# Binder edits at the surface of a beta-hydroxyacyl-ACP dehydratase

The site on this beta-hydroxyacyl-ACP dehydratase from the Telluria group posed a problem of mixed chemistry. Aliphatic and aromatic side chains lay among charged groups and exposed backbone, so a binder had to cover nonpolar surface without leaving buried polar atoms unpaired.

Target sequence: MSERAVTLPGEALHFAPGAPYYDGHFEGNPITPAIAQIGACLARLAPYAADLGRSARPLAARFYAVIAPGDTIFLTWKLGQDGAVEAALYRSEQLCSRITFELADAGGGL

Starting 84-residue minibinder: QEFEISFFYIYKQLKYFFKTEFKDEENAENILQIIIFFVRQFKKNKEDIGPFKKFLKKIVKKYENSDSEEVRKLVKEALKLLDQ

Modelled complex:
Amino acid sequence: MSERAVTLPGEALHFAPGAPYYDGHFEGNPITPAIAQIGACLARLAPYAADLGRSARPLAARFYAVIAPGDTIFLTWKLGQDGAVEAALYRSEQLCSRITFELADAGGGL
Amino acid sequence: QEFEISFFYIYKQLKYFFKTEFKDEENAENILQIIIFFVRQFKKNKEDIGPFKKFLKKIVKKYENSDSEEVRKLVKEALKLLDQ
């Protein structure tokens, strides 16, 4: 069965200007915080993981370029071995961040 | 190149994030996974979570009686990490 090859479609993400996580982050230079980026990715990955009987767990995050409010960000996914999933966030062709997740068996016994 | 993240900044973001993005039981699993991830990052970087501990425990305990076994297990994991 081809169900093992999880194909997560890429999609545009918008970190809305005026979102409350920009308050105080930073004066005159709003920057999309790590928690918002991880949260946006997890909100999309968690339903797919649940459909597979799995739980999505963030493992690592690396940040290469600042994402400002209103930037058009394209989210892409890459499947690795043993349930590893990597989100990459791009502004045009520029890699802004890379967040790695693990798909673990649901039920939390791990 | 990685951007510097201070614990005070992360505390402010967590506070806002939970009030606006993950307010209900449907998102409890996501909230707990994010908390666990950041607590693990603080410990890995040898940063003090003491200023956050009471606040994070309050959020985590909100879900301790969830109907979801997965959520209850995540609550236990989060509390264990916060008590270390």
């Amino acid at each position: 069965m081809s169900e093992r090859a999880v194909t997560l479609p890429g999609e545009a993400l918008h970190f809305a200007p005026g979102a409350p996580y920009y308050d105080g982050h930073f004066e005159g230079n709003p920057i999309t915080p790590a928690i918002a980026q991880i949260g946006a990715c997890l909100a999309r990955l968690a339903p797919y993981a649940a459909d597979l009987g799995r739980s999505a767990r963030p493992l690592a995050a690396r940040f290469y370029a600042v994402i400002a409010p209103g930037d058009t960000i394209f989210l892409t996914w890459k499947l690795g071995q043993d349930g590893a999933v990597e989100a990459a966030l791009y502004r045009s062709e520029q890699l802004c961040s890379r967040i790695t997740f693990e798909l673990a068996d649901a039920g939390g016994g791990l | 190149q990685e951007f510097e993240i201070s614990f005070f900044y992360i505390y402010k973001q967590l506070k806002y994030f939970f009030k606006t993005e993950f307010k209900d039981e449907e998102n409890a699993e996501n909230i707990l996974q994010i908390i666990i991830f950041f607590v693990r990052q603080f410990k890995k970087n040898k940063e003090d979570i003491g200023p956050f501990k009471k606040f994070l425990k309050k959020i985590v305990k909100k879900y301790e009686n969830s109907d979801s076994e997965e959520v209850r297990k995540l609550v236990k994991e989060a509390l264990k990490l916060l008590d270390q």

All structures and binding effects came from computation, not from experiment. A script chose the edits, and each step was compared with the template, the best design up to that point. Below, residues are the binder's unless assigned to the target.

## The second helix

Step 1 put isoleucine in place of Asn30 and tyrosine in place of Ile34, and predicted affinity decreased. Both original residues had touched target Leu42, and Ile34 also met target Ile35. The variant could not be placed reliably, so crowding by the tyrosine ring remained a conjecture.

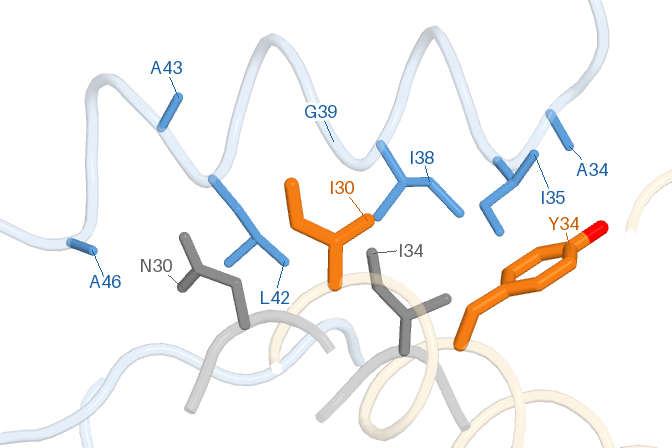
Tyrosine in place of Ile34 and isoleucine in place of Asn30 near target Ile35 and Leu42, with old side chains gray, new ones orange and target residues blue. Throughout, dashed lines are the polar contacts of just the one model drawn; only those that persist from model to model count as bonds in the text.

With glutamate in place of Gln33 and valine in place of Phe37, step 2 decreased predicted affinity. Gln33 had hydrogen-bonded to target Ser55 and Ala56, while Phe37 covered target Ile38, Pro58, Leu59 and Ala60. No dependable complex emerged, but glutamate lacks the amide donor and valine the ring's reach.

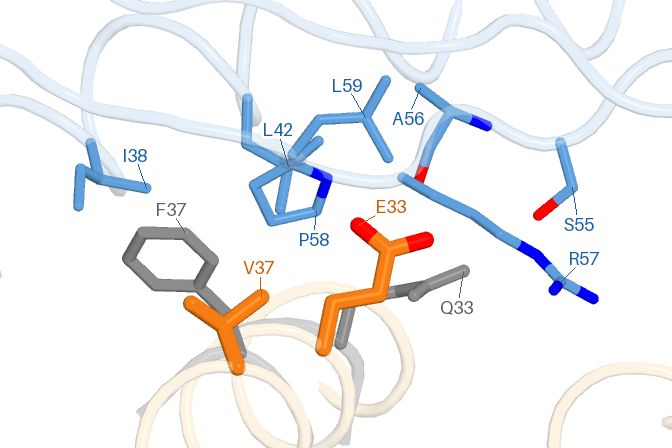
Valine in place of Phe37 and glutamate in place of Gln33, overlaid on the template's pose near target Ile38, Ser55 and Pro58.

## Both helices and the N-terminal loop

Step 3 introduced methionine in place of Ile10 and isoleucine in place of Tyr16; predicted affinity increased, and both were kept. Position 16 stayed against target Pro20 but traded target Asp23 for Tyr21, plausibly a better nonpolar match. Position 10 made no lasting contact before or after.

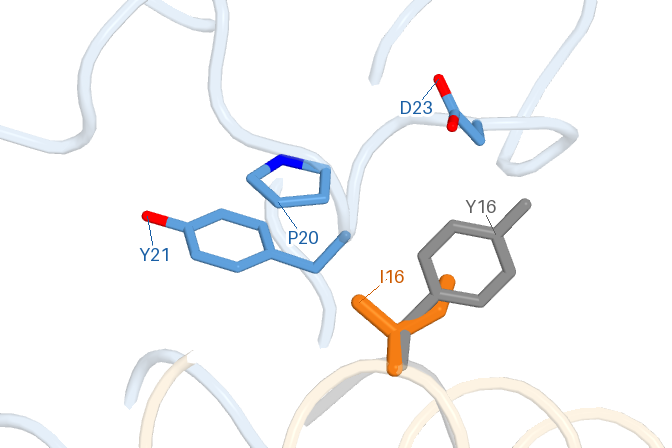
Isoleucine in place of Tyr16 beside target Pro20, Tyr21 and Asp23.

Isoleucine in place of Phe3, alanine in place of Ile31 and methionine in place of Ile34 increased predicted affinity in step 4 and entered the template. Ile3 formed a backbone hydrogen bond with target Phe63. Flexible Met34 retained target Ile35 and Leu42 and also reached target Ile38 and Gly39, while Ala31 stayed off the interface. Either gain could have contributed.

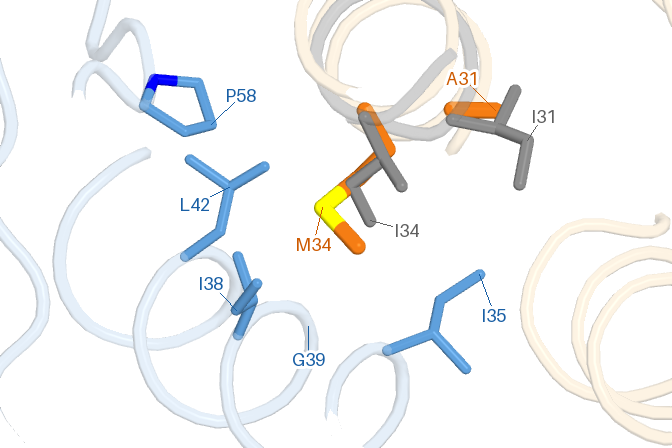
Methionine in place of Ile34 and alanine in place of Ile31, with target Ile35, Ile38 and Leu42.

In step 5, asparagine in place of Glu2 and valine in place of Phe37 decreased predicted affinity sharply. The binding geometry was uncertain, but the edits removed both the charge that paired with target Arg62 and the ring that lay against target Pro58.

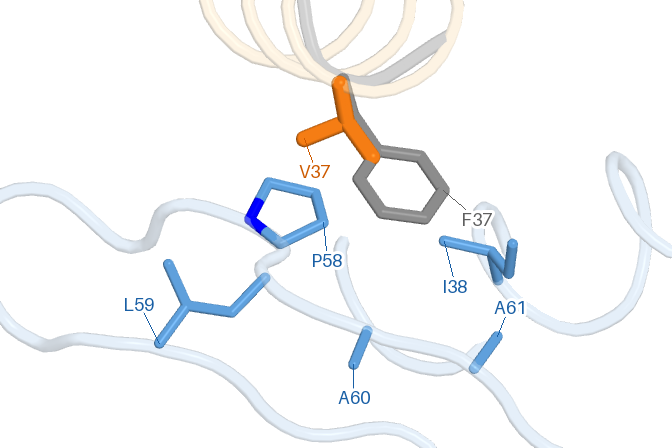
Valine in place of Phe37, overlaid on the template's pose near target Ile38 and Pro58.

Step 6, phenylalanine in place of Leu14 and glutamate in place of Arg40, left predicted affinity about the same and was not adopted. Either side chain at position 14 rested on target Ile35. Removing the positive charge near target Arg57 brought no evident net benefit.

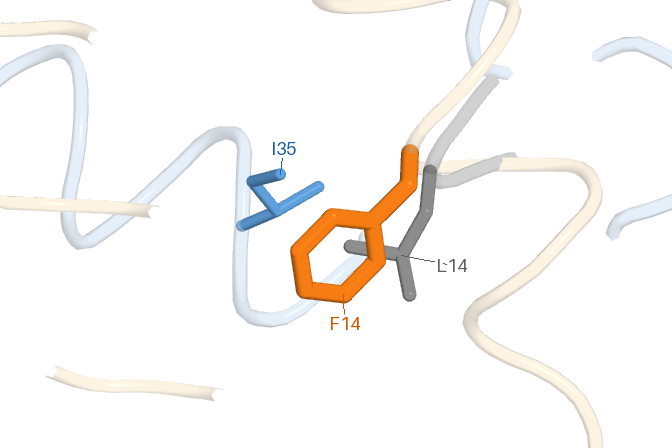
Phenylalanine in place of Leu14 beside target Ile35.

Step 7 combined methionine in place of Phe17, leucine in place of Phe18 and valine in place of Asn30. Predicted affinity was essentially unchanged, and the template stood. Met17 and Val30 kept their predecessors' partners. Leu18 lost target Ile35, but Met10 picked it up, perhaps in compensation.

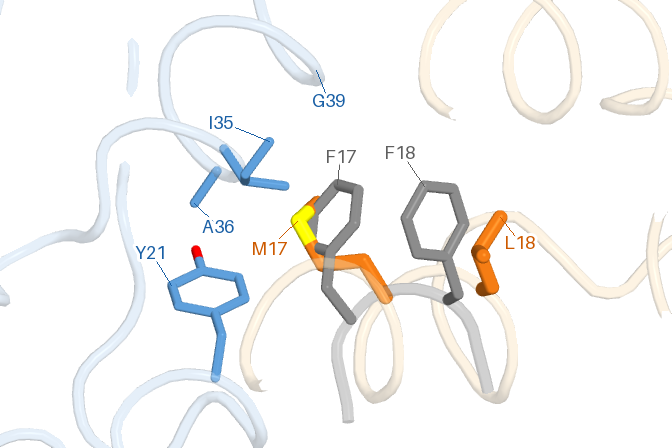
Methionine in place of Phe17 and leucine in place of Phe18 near target Tyr21, Ile35 and Ala36.

## The first helix and the outlying fourth helix

Leucine in place of Thr20, glutamate in place of Asn30 and leucine in place of Glu70 decreased predicted affinity in step 8. Leu20 still met target Pro20, and Leu70 touched target Ala106. Glu30 set a charge against nonpolar target Leu42 and Ala46, a possible cost, while Phe17 lost target Tyr21 and Phe18 lost target Ile35.

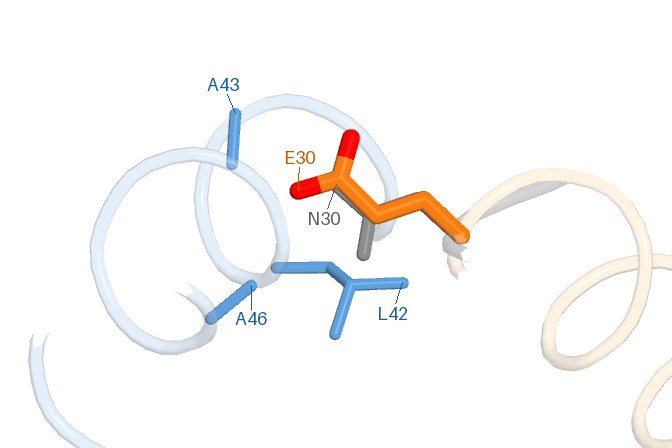
Glutamate in place of Asn30 beside target Leu42, Ala43 and Ala46.

Step 9 put alanine in place of Phe18, threonine in place of Glu21 and alanine in place of Lys73, and predicted affinity decreased. Ala18 no longer reached target Ile35, and Phe17 again lost target Tyr21. Thinner packing seemed the likeliest cause, since the other edited positions had little or no contact.

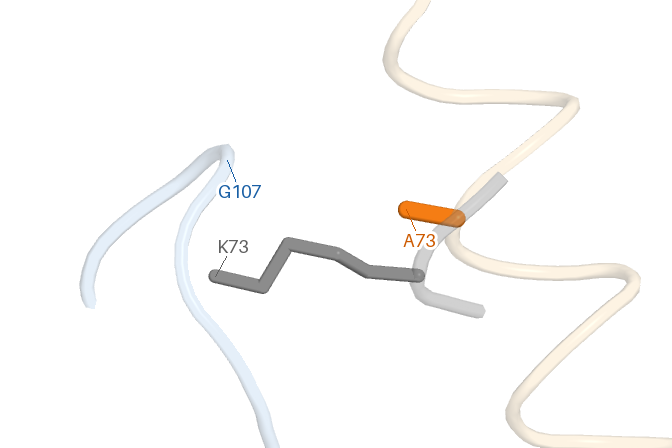
Alanine in place of Lys73 near target Gly107.

In step 10, tyrosine in place of Phe17, lysine in place of Glu69 and alanine in place of Lys80 increased predicted affinity greatly, giving a new template. Tyr17 kept target Tyr21, Ile35 and Ala36, and the other two positions lay off the interface. Elsewhere, the backbone of Phe7 hydrogen-bonded to target His25, and that of Phe8 to the backbone of target Ala34. This anchoring of the loop may have mattered, but it could not be traced to one edit.

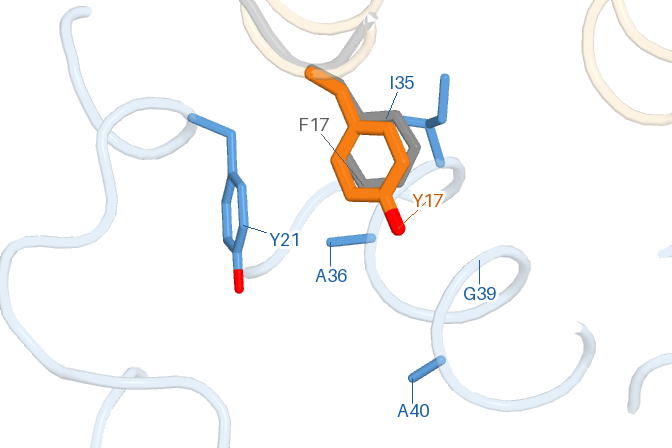
Tyrosine in place of Phe17 among target Tyr21, Ile35 and Ala36.

## The N-terminal loop and neighbouring helical contacts

Step 11 brought serine in place of Gln1, lysine in place of Tyr9 and histidine in place of Gln13, with a decrease in predicted affinity. Ser1 only grazed the target, and His13 bonded to the backbone of target Tyr21 instead of Asp23. Lys9 gave up the ring's contacts with target Ala34 and Phe63, and the hydrogen bonds of Phe7 and Phe8 vanished, suggesting a loosened loop.

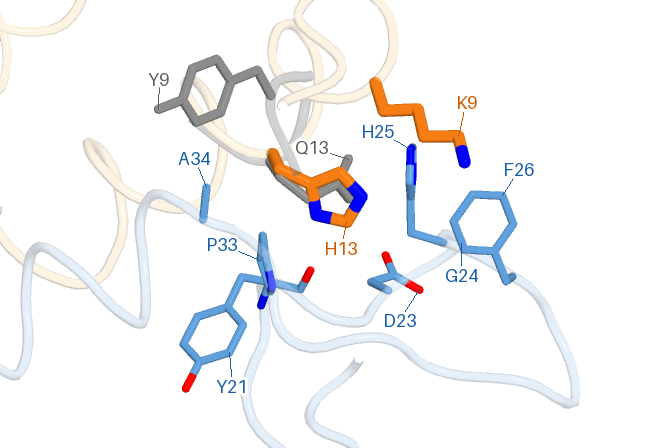
Histidine in place of Gln13 and lysine in place of Tyr9 near target Tyr21, His25 and Ala34.

Phenylalanine in place of Tyr9, arginine in place of Glu29 and histidine in place of Lys73 caused a large decrease in predicted affinity in step 12. Tyr9 had lain against target Ala34 and Phe63, whereas the other two scarcely reached the target. With no reliable model of the variant, the contacts did not explain so large a loss.

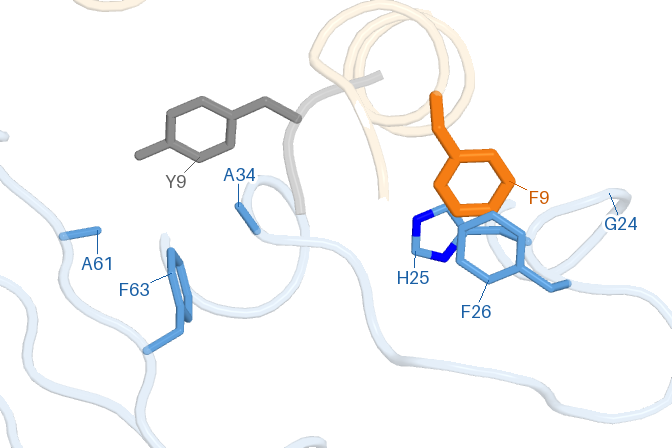
Phenylalanine in place of Tyr9, overlaid on the template's pose near target Ala34 and Phe63.

Step 13 placed phenylalanine in place of Gln13 and tyrosine in place of both Phe18 and Phe37; predicted affinity decreased steeply. The arrangement of the complex was unresolved. Phenylalanine could not replace the hydrogen bond from Gln13 to the backbone of target Asp23, and the new hydroxyls may have been ill suited to target Ile35 and Ile38.

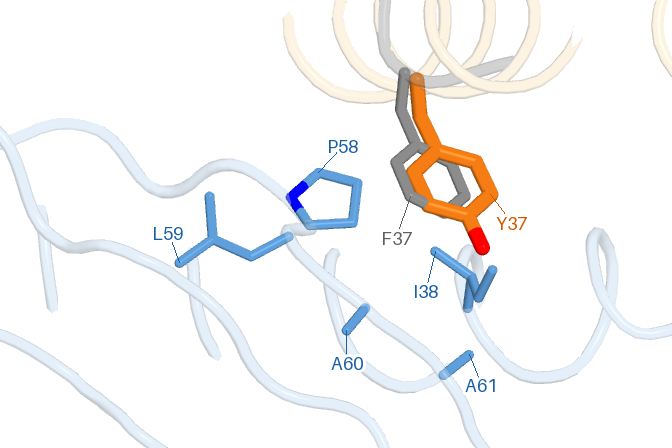
Tyrosine in place of Phe37 beside target Ile38, Pro58 and Ala60.

With serine in place of Gln1, proline in place of Glu4 and isoleucine in place of Lys57, step 14 increased predicted affinity greatly, and all three were carried forward. The contacts offered no explanation: Ser1 only brushed target Phe63 and Tyr64, the others had no steady partner, and Phe7 lost its bond to target His25. Proline may have stiffened the loop, but it was never tested alone.

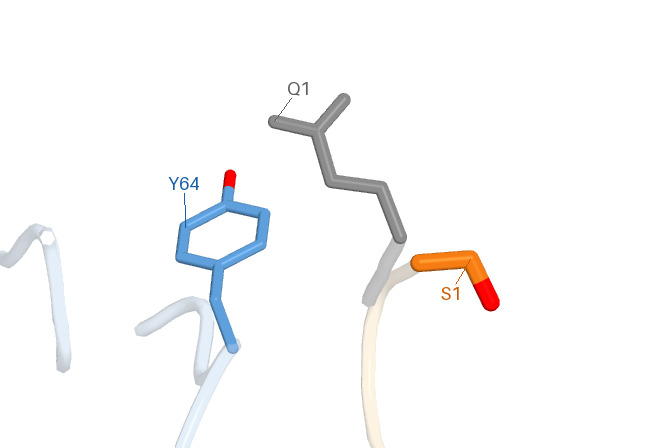
Serine in place of Gln1 near target Tyr64.

## The helical face and its polar edges

In step 15, arginine in place of Glu2, glutamine in place of Tyr17 and tyrosine in place of Phe38 decreased predicted affinity sharply. No binding mode was established. Arg2 may have repelled target Arg62, and the other edits made two partners of target Ile35 more polar.

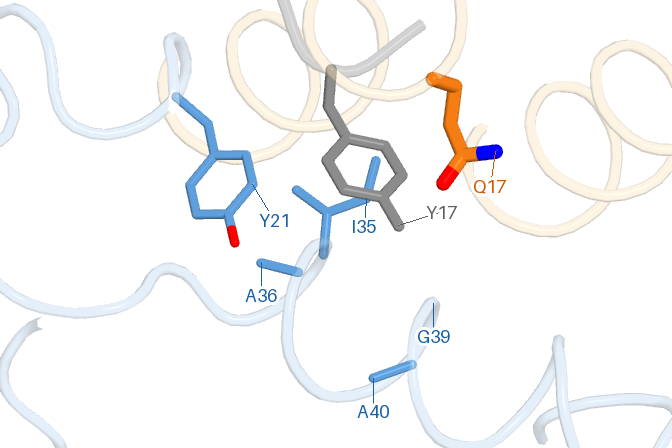
Glutamine in place of Tyr17, overlaid on the template's pose near target Tyr21 and Ile35.

Step 16 combined threonine in place of Ile5, glutamine in place of Ile16 and tryptophan in place of Phe37, and the decrease in predicted affinity was large. Ile5 had covered target Phe63, and Ile16 target Pro20 and Tyr21. Polar replacements probably suited those rings less well, and tryptophan may have been too bulky beside target Pro58, although the variant's placement was doubtful.

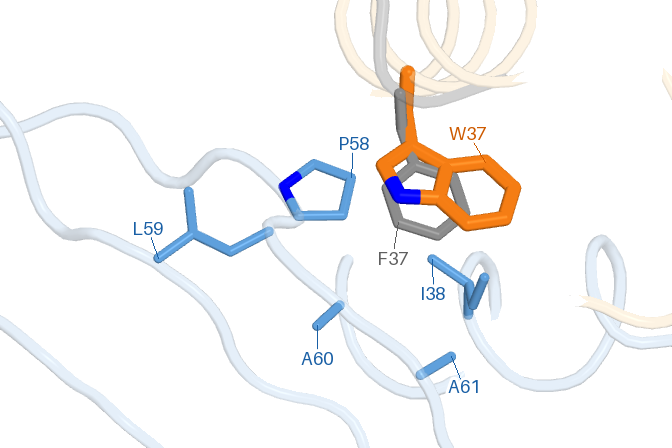
Tryptophan in place of Phe37 beside target Ile38, Pro58 and Leu59.

Arginine in place of Met34, leucine in place of Ile36 and aspartate in place of Phe38 decreased predicted affinity greatly in step 17. Ile36 had been marginal, but Met34 and Phe38 had both pressed against target Ile35 and Ile38. Burying charges there would probably be costly, though no trustworthy structure confirmed this.

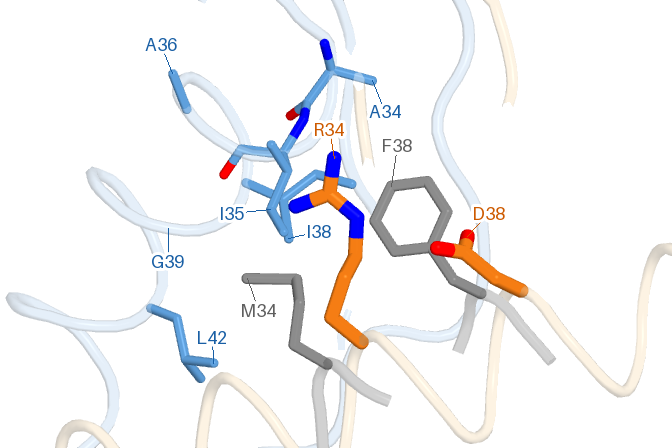
Arginine in place of Met34 and aspartate in place of Phe38, overlaid on the template's pose near target Ile35 and Ile38.

Step 18 put arginine in place of Glu2 and isoleucine in place of Lys12, and predicted affinity decreased steeply. Glu2 had lain against target Arg62, and Lys12 had formed a salt bridge with target Asp23. The complex was poorly defined, but lost charge complementarity at both sites was a plausible cause.

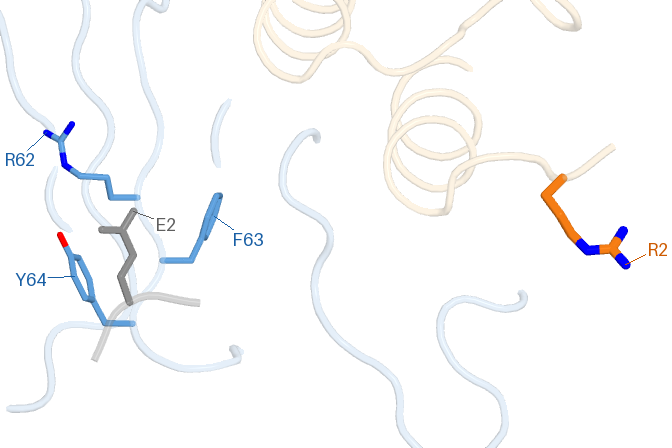
Arginine in place of Glu2, overlaid on the template's pose near target Arg62 and Tyr64.

In step 19, tryptophan in place of Glu2, isoleucine in place of Leu14 and glutamine in place of Ile16 produced a large decrease in predicted affinity. Ile14 kept target Ile35, but Trp2 lost target Arg62 and Gln16 lost target Tyr21. Renewed contact of Met34 with target Gly39 and Leu42 apparently did not compensate.

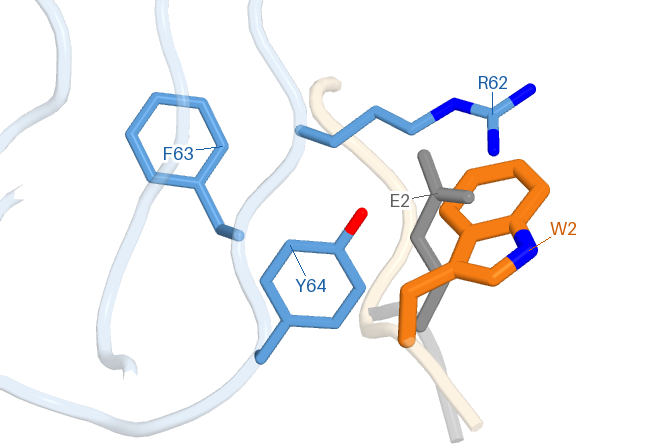
Tryptophan in place of Glu2 beside target Arg62, Phe63 and Tyr64.

## The whole interface

The best design came from step 14 and carried the edits of steps 3, 4, 10 and 14. Its predicted affinity was far above that of the starting design, and its interface was modelled with confidence.

Final sequence: SEIPISFFYMYKQLKIYFKTEFKDEENAENALQMIIFFVRQFKKNKEDIGPFKKFLIKIVKKYENSDSKEVRKLVKEALALLDQ

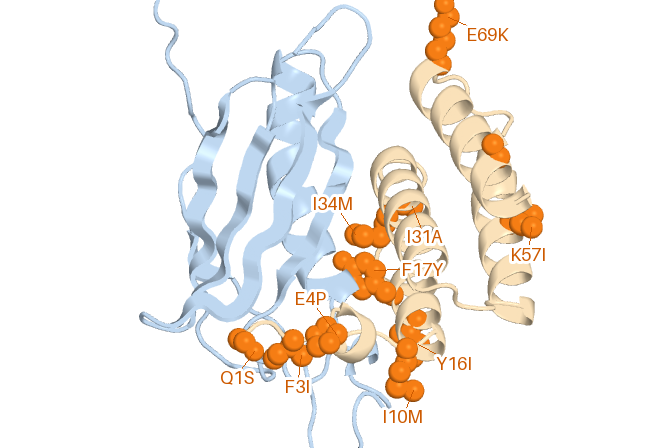
The final complex, with the target pale blue, the binder pale orange and side chains that differ from the start as orange spheres.

The predictions favored nonpolar cover for target Ile35 and Ile38, supplied by Leu14, Tyr17, Phe18, Met34 and Phe38, with Phe37 extending over target Pro58 to Ala60. They also favored an aliphatic side chain at position 16 against target Pro20 and Tyr21, and a loop whose backbone paired with target Phe63 and Ala34 through Ile3 and Phe8. At the edges, the preferred designs retained Glu2 beside target Arg62, and Lys12 and the Gln13 amide beside target Asp23.

Because edits always came in groups, these preferences remained inferences. Positions 14, 17 and 18 tolerated some exchanges among large nonpolar residues. The predictions disfavored designs with charges at positions 34 and 38, glutamine at 16 or 17, or alanine at 18, along with every variant tried that replaced Glu2, Tyr9 or Phe37.